The target is RutF, a flavin reductase (DIM6/NTAB) family NADH-FMN oxidoreductase from Actinomycetes. The site under review spans helices, strands and loops, and mixes small residues with charged ones.

Target sequence, possibly a single domain of the protein: MTCTAAATAPVVDLPGAFRTVASSAWVVTTRSGDRPVGFTAISVASVSLQPPLLSFNVSRSSSSIDALLSERRAAVHLLADGQEHLARRFAASAAGRFPEDGSWTWDETGLPELPGVVARLAGPVHEVIEAGDSVVLLVRPEVTAVAGGTPLVHHARAYHRLEAL

The starting binder is a 122-residue nanobody (VHH): QVQLVESGGGLVQAGGSLRLSCAASGSISDLGAMGWYRQAPGKQRELVAVIFVDGGTDYADSVEGRSTISSDNAKNTVYLQLSSLKPEDTAVYYCNAQEAILGFFFYENLYWGQGTQVTVSS

Predicted starting complex, target first:
């Protein structure tokens, strides 16, 4: 009798568990040559103060990953409540993310900028960490701007505003 | 797997209207958005309209005010109503579906229909 797996691996429903997580909604931007690139992220996190680092995840199947890895600079935008339209736009197919309608501009360093956000951080990619079907990018911010306001929240496949208890 | 079947294309006079339909089948419970894209000869595929599971919508500037995207959840069908059609609206129109945003990270699992031709004569 040939050796086979004695038991099935445990079933892990990671998507199901993480559907219950409440997260701030961000848009990450970069460029590919002269083309703007961007996508919605709910995985942006503070990593280190010294040096200053933040992180976010990108699927290897993302339309944006090649631009991130070749440009090696990114900006992250913490969306404000009322900006769920931007969150949806950057989560849809890449073809419609950067309309010529004044909803975005190039910043002084040549990265796309979204106006009216709670906060923006931008800088070089510090490190790329391979993580299964994704990568984790660490960014070292060189530019920060904090306008304030309340962030847009994502939970249970919908966008919400915060309400104080 | 998700299958998308478009219908409702055809020849129409300028100024006319069309309603495109896209019926979804298969593993559709995880879809987060469905939409319409178009490709005219010699041009890149471009967004027309998208509707999200939470009811939010987004439209390309070129069709805003002349188009309405809607869904019938009982039939798993998304509709695109186009009015005031112009010859420049001539294209193959593709239905698109995208999996929902997962709490861990975004997936770009895009599904496409085979396309339906819309021809607007002057």
């Amino acid at each position: 009798m040939t050796c086979t797996a004695a038991a099935t691996a445990p079933v892990v429903d990671l998507p199901g568990a993480f559907r219950t997580v409440a997260s701030s909604a961000w848009v990450v931007t970069t460029r590919s040559g002269d083309r703007p690139v961007g996508f919605t992220a709910i995985s942006v996190a503070s990593v280190s103060l010294q040096p200053p680092l933040l992180s976010f995840n990108v699927s290897r199947s993302s339309s944006s990953i090649d631009a991130l890895l070749s440009e090696r600079r990114a900006a992250v935008h913490l969306l404000a409540d009322g900006q769920e339209h931007l969150a949806r736009r950057f989560a849809a197919s890449a073809a419609g993310r950067f309309p010529e309608d004044g909803s975005w501009t190039w910043d002084e360093t040549g990265l796309p900028e979204l106006p009216g956000v709670v906060a923006r951080l931008a800088g070089p990619v510090h490190e790329v960490i391979e993580a299964g079907d994704s990568v984790v990018l660490l960014v070292r911010p060189e530019v920060t701007a904090v306008a304030g306001g309340t962030p847009l929240v994502h939970h249970a496949r919908a966008y919400h505003r915060l309400e104080a208890l | 797997q998700v299958q998308l079947v478009e219908s409702g294309g055809g020849l129409v006079q300028a100024g006319g209207s069309l309603r495109l339909s896209c019926a979804a089948s298969g593993s559709i419970s995880d879809l987060g958005a469905m939409g319409w894209y178009r490709q005219a000869p010699g041009k890149q595929r471009e967004l027309v309209a998208v509707i999200f599971v939470d009811g939010g919508t987004d439209y390309a500037d070129s069709v805003e005010g002349r188009s309405t995207i809607s869904s019938d959840n009982a039939k798993n069908t998304v509709y695109l109503q186009l009015s005031s059609l112009k010859p420049e609206d001539t294209a193959v129109y593709y239905c698109n579906a995208q999996e929902a945003i997962l709490g861990f990270f975004f997936y770009e699992n895009l599904y496409w229909g085979q396309g339906t031709q819309v021809t607007v004569s002057s």

All structures here are computed rather than measured, as is every verdict on whether a mutation strengthens, weakens or preserves binding. Numbering runs sequentially along each chain and follows no antibody scheme. Each mutant is made from, and compared with, the best design so far, called the template.

F106G removes an aromatic side chain from CDR3. The starting design cannot be placed reliably on the target, so what its residues touch is unknown. Carrying F106G, the nanobody is predicted to be a weaker binder than the template. The mutant cannot be placed either, though the loss of a large nonpolar surface or a floppier loop could account for the result.

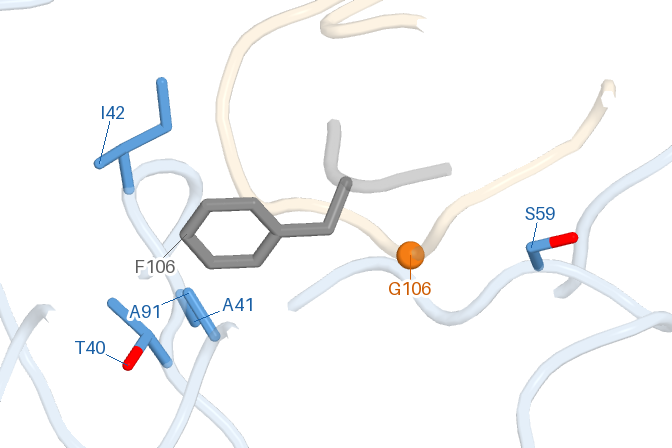
F106G near target T40, I42, S59 and A91, with the old side chain in gray, the new one in orange and target residues in blue. The close-ups each come from a single predicted structure, whose polar contacts are dashed; the description keeps to bonds found in a majority of the models.

D58S trades a CDR2 aspartate with no known partner for a small neutral residue. Set against the template, this mutant is predicted to bind more weakly. No dependable pose emerges, so a role for the negative charge is only a guess at this point.

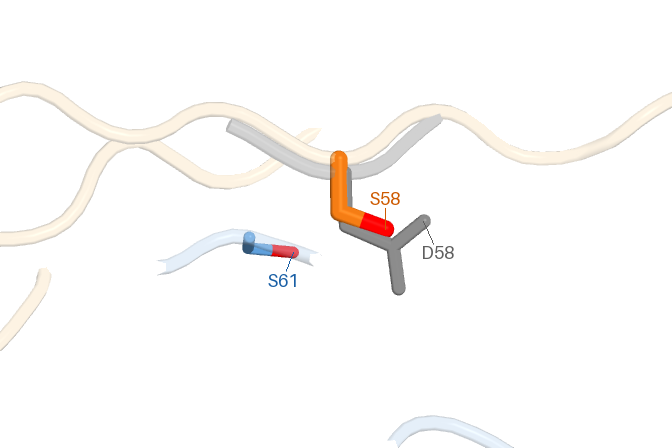
D58S near target S61, with the old binder laid onto the new pose.

F105V shrinks another CDR3 phenylalanine whose contacts are unknown. Binding holds steady, per the model, and the mutation is not kept. The ring may be dispensable in this background, but the complex is too uncertain to say why.

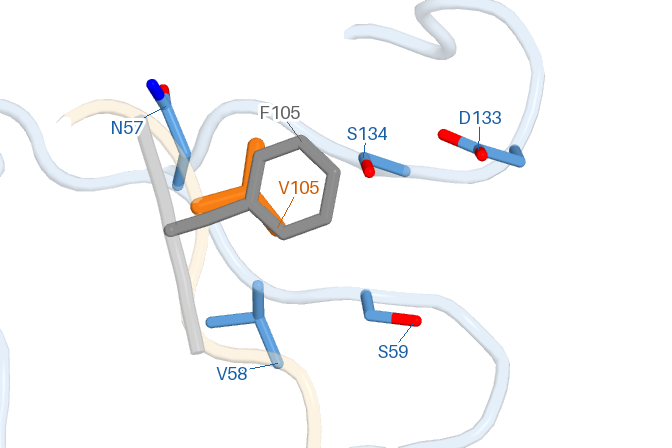
F105V with target N57, V58, S59, D133 and S134.

D54E lengthens an acidic CDR2 side chain, also without an assigned partner, by one methylene. With it, the nanobody is predicted to bind less well than the template. Since the charge is unchanged, length or local backbone preference may matter, although there are no trustworthy contacts to check.

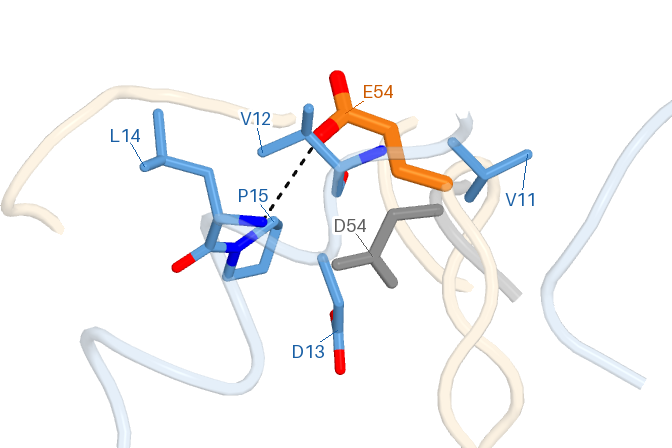
D54E beside target residues V11 to P15, with the old binder laid onto the new pose.

F52V replaces a CDR2 ring of unknown contacts with a short, branched side chain. Of mutant and template, the mutant is the weaker predicted binder. Its placement stays unresolved; valine may simply offer too little surface.

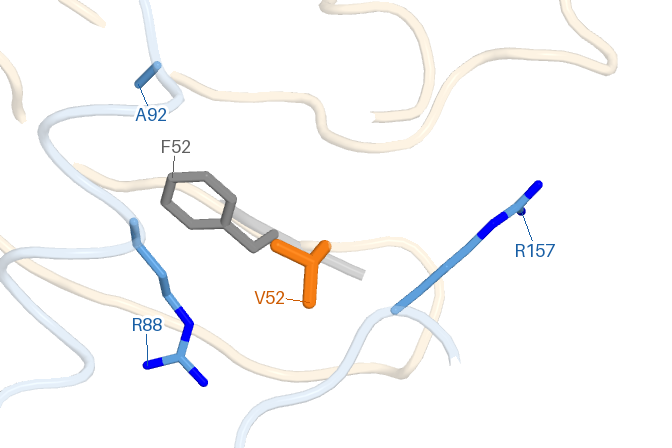
F52V with target R88, A92 and R157.

D58H returns to the unplaced CDR2 aspartate, this time with an imidazole. Modelled binding drops. There is again no reliable interface, but histidine and serine differ greatly in size and both remove the negative charge, which suggests that the charge is useful.

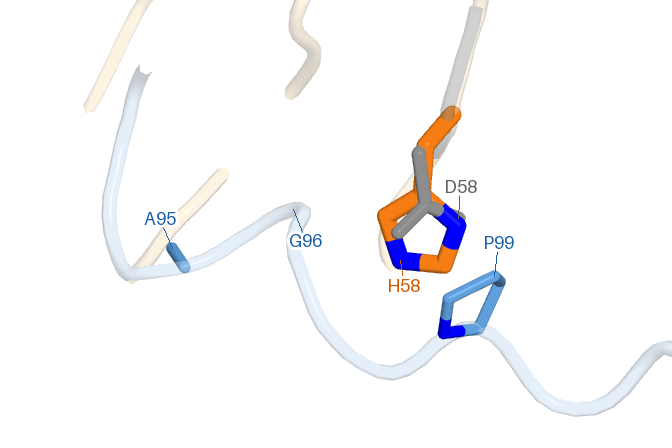
D58H near target A95, G96 and P99, with the old binder laid onto the new pose.

F52E puts a carboxylate in place of the CDR2 phenylalanine, whose partners are still undefined. The resulting nanobody is expected to be a weaker binder than the template. No contacts are available to explain this, though glutamate is chemically a poor substitute for a nonpolar ring.

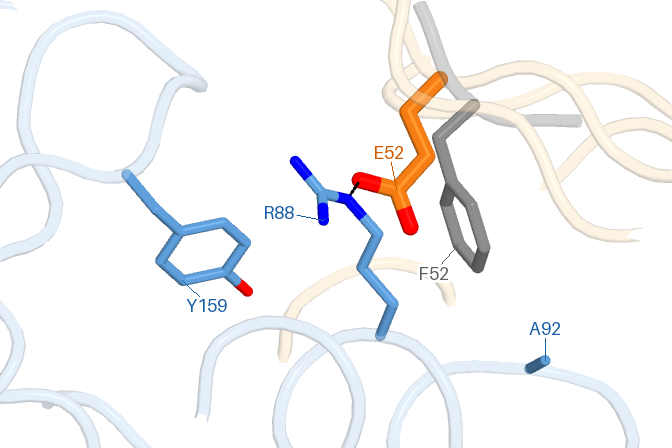
F52E with target R88, A92 and Y159.

F52L keeps that same position hydrophobic and fairly large. Compared with the template, the mutant is expected to bind more weakly. Its pose is also uncertain, but taken with valine and glutamate, leucine suggests that the position needs the size or flat face of a ring.

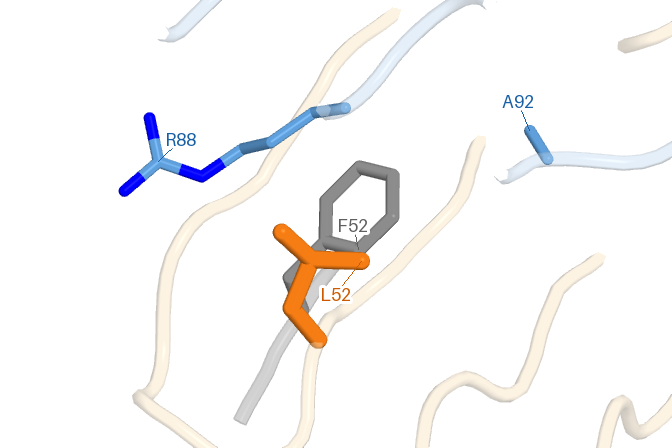
F52L with target R88 and A92.

L110S swaps a leucine near the end of CDR3, with no established contacts, for a small polar residue. Binding rises sharply, per the model, and this mutant becomes the template. The nanobody now adopts a defined pose, yet S110 makes no consistent contact with the target. The effect is presumably indirect, perhaps through the way CDR3 folds against the framework.

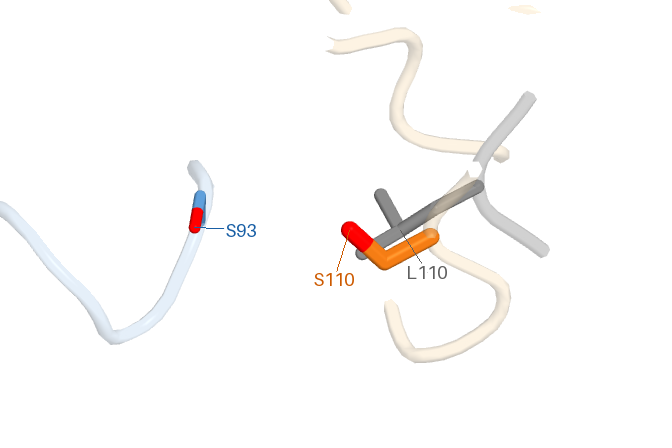
L110S with target S93.

G32Y adds a large aromatic side chain in CDR1, where the glycine has no stable contact with the target. Carrying G32Y, the nanobody is predicted to be a much stronger binder, and G32Y + L110S becomes the template. Y32 lies against target A91 and A92. Binder Q98 gains hydrogen bonds to the backbone of both alanines and binder L102 meets target T40, while the salt bridge from binder D30 to target R157 is lost. Alanines leave room for a ring to approach and leave their backbone accessible, so the tyrosine plausibly fills a gap and helps seat CDR3.

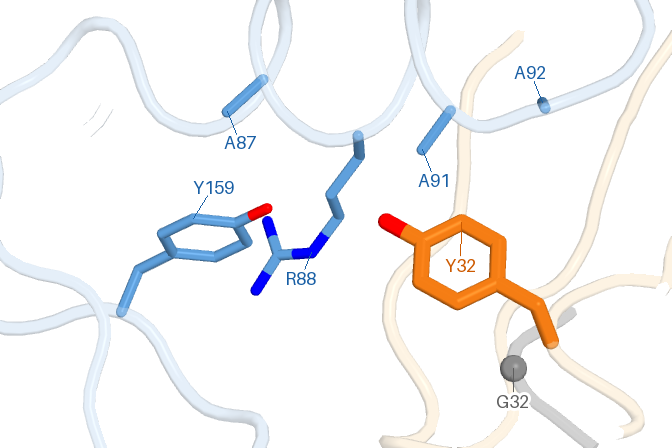
G32Y with target A87, R88, A91, A92 and Y159.

D58G removes the CDR2 aspartate side chain, which in this template forms a salt bridge with target R89. Against the template, the mutant is predicted to bind far more weakly. G58 has no lasting target contact, and binder Q98 loses its hydrogen bond to the backbone of target A92. The missing charge pair is the likeliest cause, in line with the serine and histidine results, and glycine's flexibility may add to the cost.

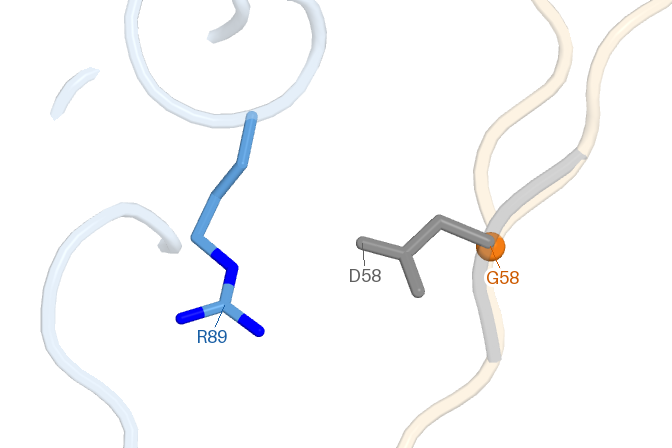
D58G with target R89.

F106W enlarges a CDR3 ring that rests on target F39 and A91, at a residue that also shares a backbone-to-backbone hydrogen bond with target S59. Computed binding stays about level, so the template is unchanged. W106 touches the same residues, and its backbone still bonds to target S59. Elsewhere, binder F105 picks up target L14, while binder Q98 loses its bond to the backbone of target A92. Given the earlier result with glycine, the position seems to need bulk that either aromatic can supply.

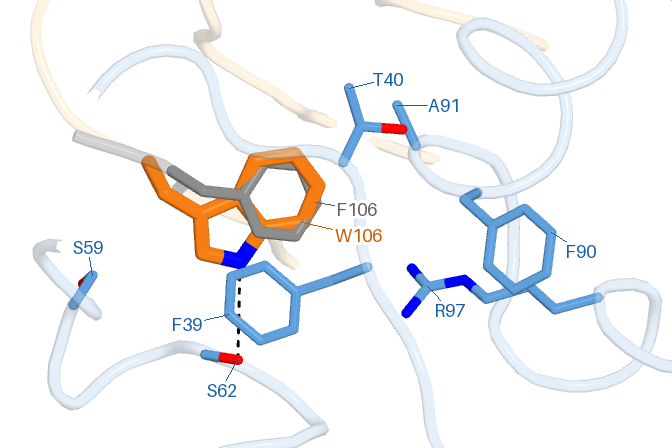
F106W with target F39, S59, A91 and neighbouring residues.

A100V adds two methyl groups to a CDR3 alanine that only grazes target A91. With this mutation the nanobody is expected to be a stronger binder, and G32Y + A100V + L110S becomes the template. V100 now sits against target A91. Binder D54 gains packing with target R88, binder I101 reaches target P15, and binder L102 exchanges target T40 for R19, while binder F106 leaves target F39. Valine likely fills a small nonpolar gap, though the surrounding shifts may contribute too.

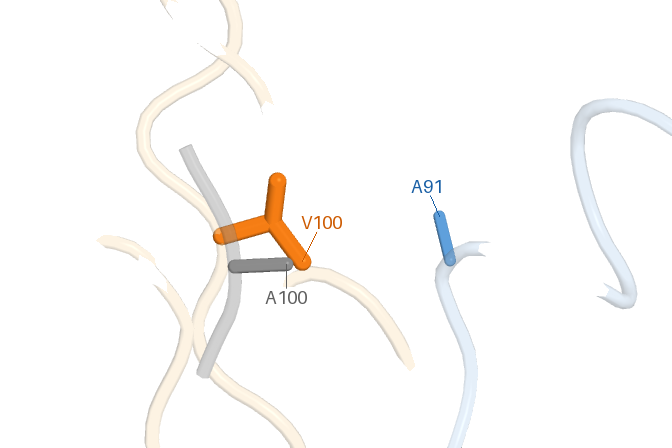
A100V with target A91.

F52E is now made in a template where the phenylalanine lies against target R88 and A92. Relative to that template, the mutant is predicted to bind far more weakly. It no longer has a reliable pose at all. A glutamate beside an arginine might look attractive, but arginine also offers an aliphatic stem and a flat guanidinium group for a ring to cover. Losing that fit would explain why valine, leucine and glutamate all fall short here.

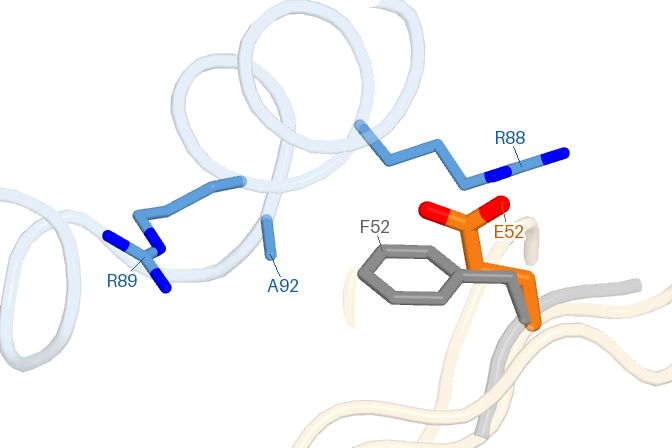
F52E with target R88, R89 and A92, the mutant laid onto the earlier design's pose.

Y32T keeps a hydroxyl in CDR1 but removes the ring that covers target A91. Binding drops, per the model. T32 only brushes that alanine, and binder Q98 loses its hydrogen bond to the same residue's backbone. Binder I101 leaves target P15, binder L102 moves from target R19 to T40 and I42, and binder D30 regains its salt bridge with target R157. Threonine appears too short to hold the arrangement that tyrosine supports.

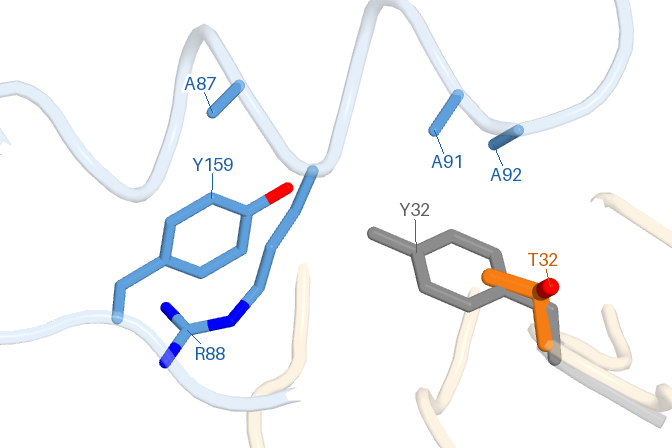
Y32T with target A87, R88, A91, A92 and Y159.

Y32G takes the same ring off target A91 and restores the original glycine. Carrying Y32G, the nanobody is predicted to be a weaker binder than the template. G32 makes no steady contact, binder I101 loses target P15, and binder L102 loses target R19 and R157. Binder D30, L102 and F106 recover their contacts with target R157, T40 and F39, respectively, apparently without making up the difference. The tyrosine therefore seems to matter even with V100 present.

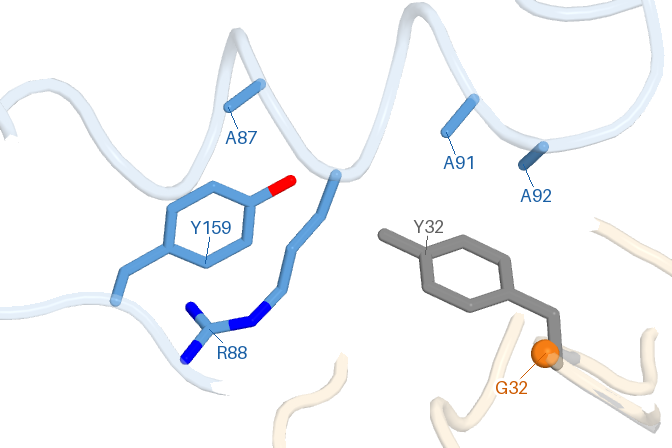
Y32G with target A87, R88, A91, A92 and Y159.

The best design overall is G32Y + A100V + L110S, which has a confidently modelled interface and is predicted to bind far better than the start.

Its sequence: QVQLVESGGGLVQAGGSLRLSCAASGSISDLYAMGWYRQAPGKQRELVAVIFVDGGTDYADSVEGRSTISSDNAKNTVYLQLSSLKPEDTAVYYCNAQEVILGFFFYENSYWGQGTQVTVSS

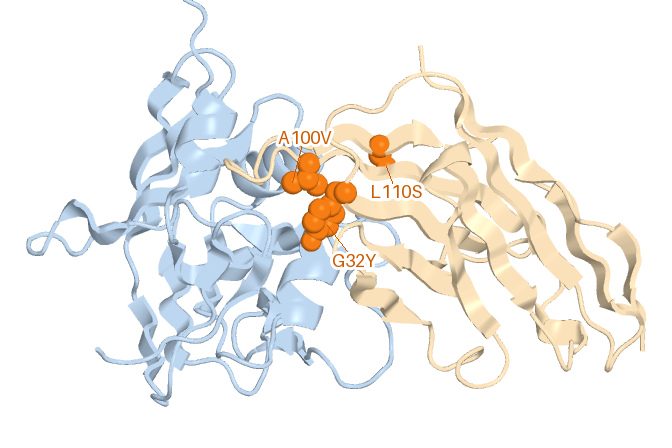
The whole final complex, with the target in pale blue, the binder in pale orange and the side chains of G32Y + A100V + L110S as orange spheres.

The predictions favor a binder that closely covers target A91 and A92. That means a large ring at binder position 32, valine over alanine at 100, and Q98 placed to hydrogen-bond to the backbone of target A91. The neighbouring target arginines call for different partners. Target R89 pairs with binder D58, whereas target R88 takes both the ring of binder F52 and a salt bridge from binder D54, where aspartate is preferred to glutamate, at least in the starting background. Serine is favored over leucine at binder position 110, for reasons the contacts do not reveal.

CDR3 supplies much of the remaining modelled interface through nonpolar and aromatic side chains. Binder I101, L102 and F104 cover the helical target residues L14, P15, F18 and R19. Binder F105 meets target T40, I42, A91 and H154, and its tolerance of valine is known only from the starting background. Binder F106 lies along target N57 to S59, at a position that also accepts tryptophan in an earlier template.

Other contacts are untested by mutation. Binder Y107 hydrogen-bonds to target D133 and S134, binder E108 engages target S63 and R97, and framework residues Y37 and W112 rest on target S93 and A95. Framework D61 sits near the like-charged target D101, a possible liability.

The predictions argue against removing the negative charge at binder position 58, replacing the ring at 52 with an aliphatic or acidic side chain, shrinking 32, or putting glycine at 106. They also give no reason to pursue the salt bridge between binder D30 and target R157 at the expense of close packing over target A91.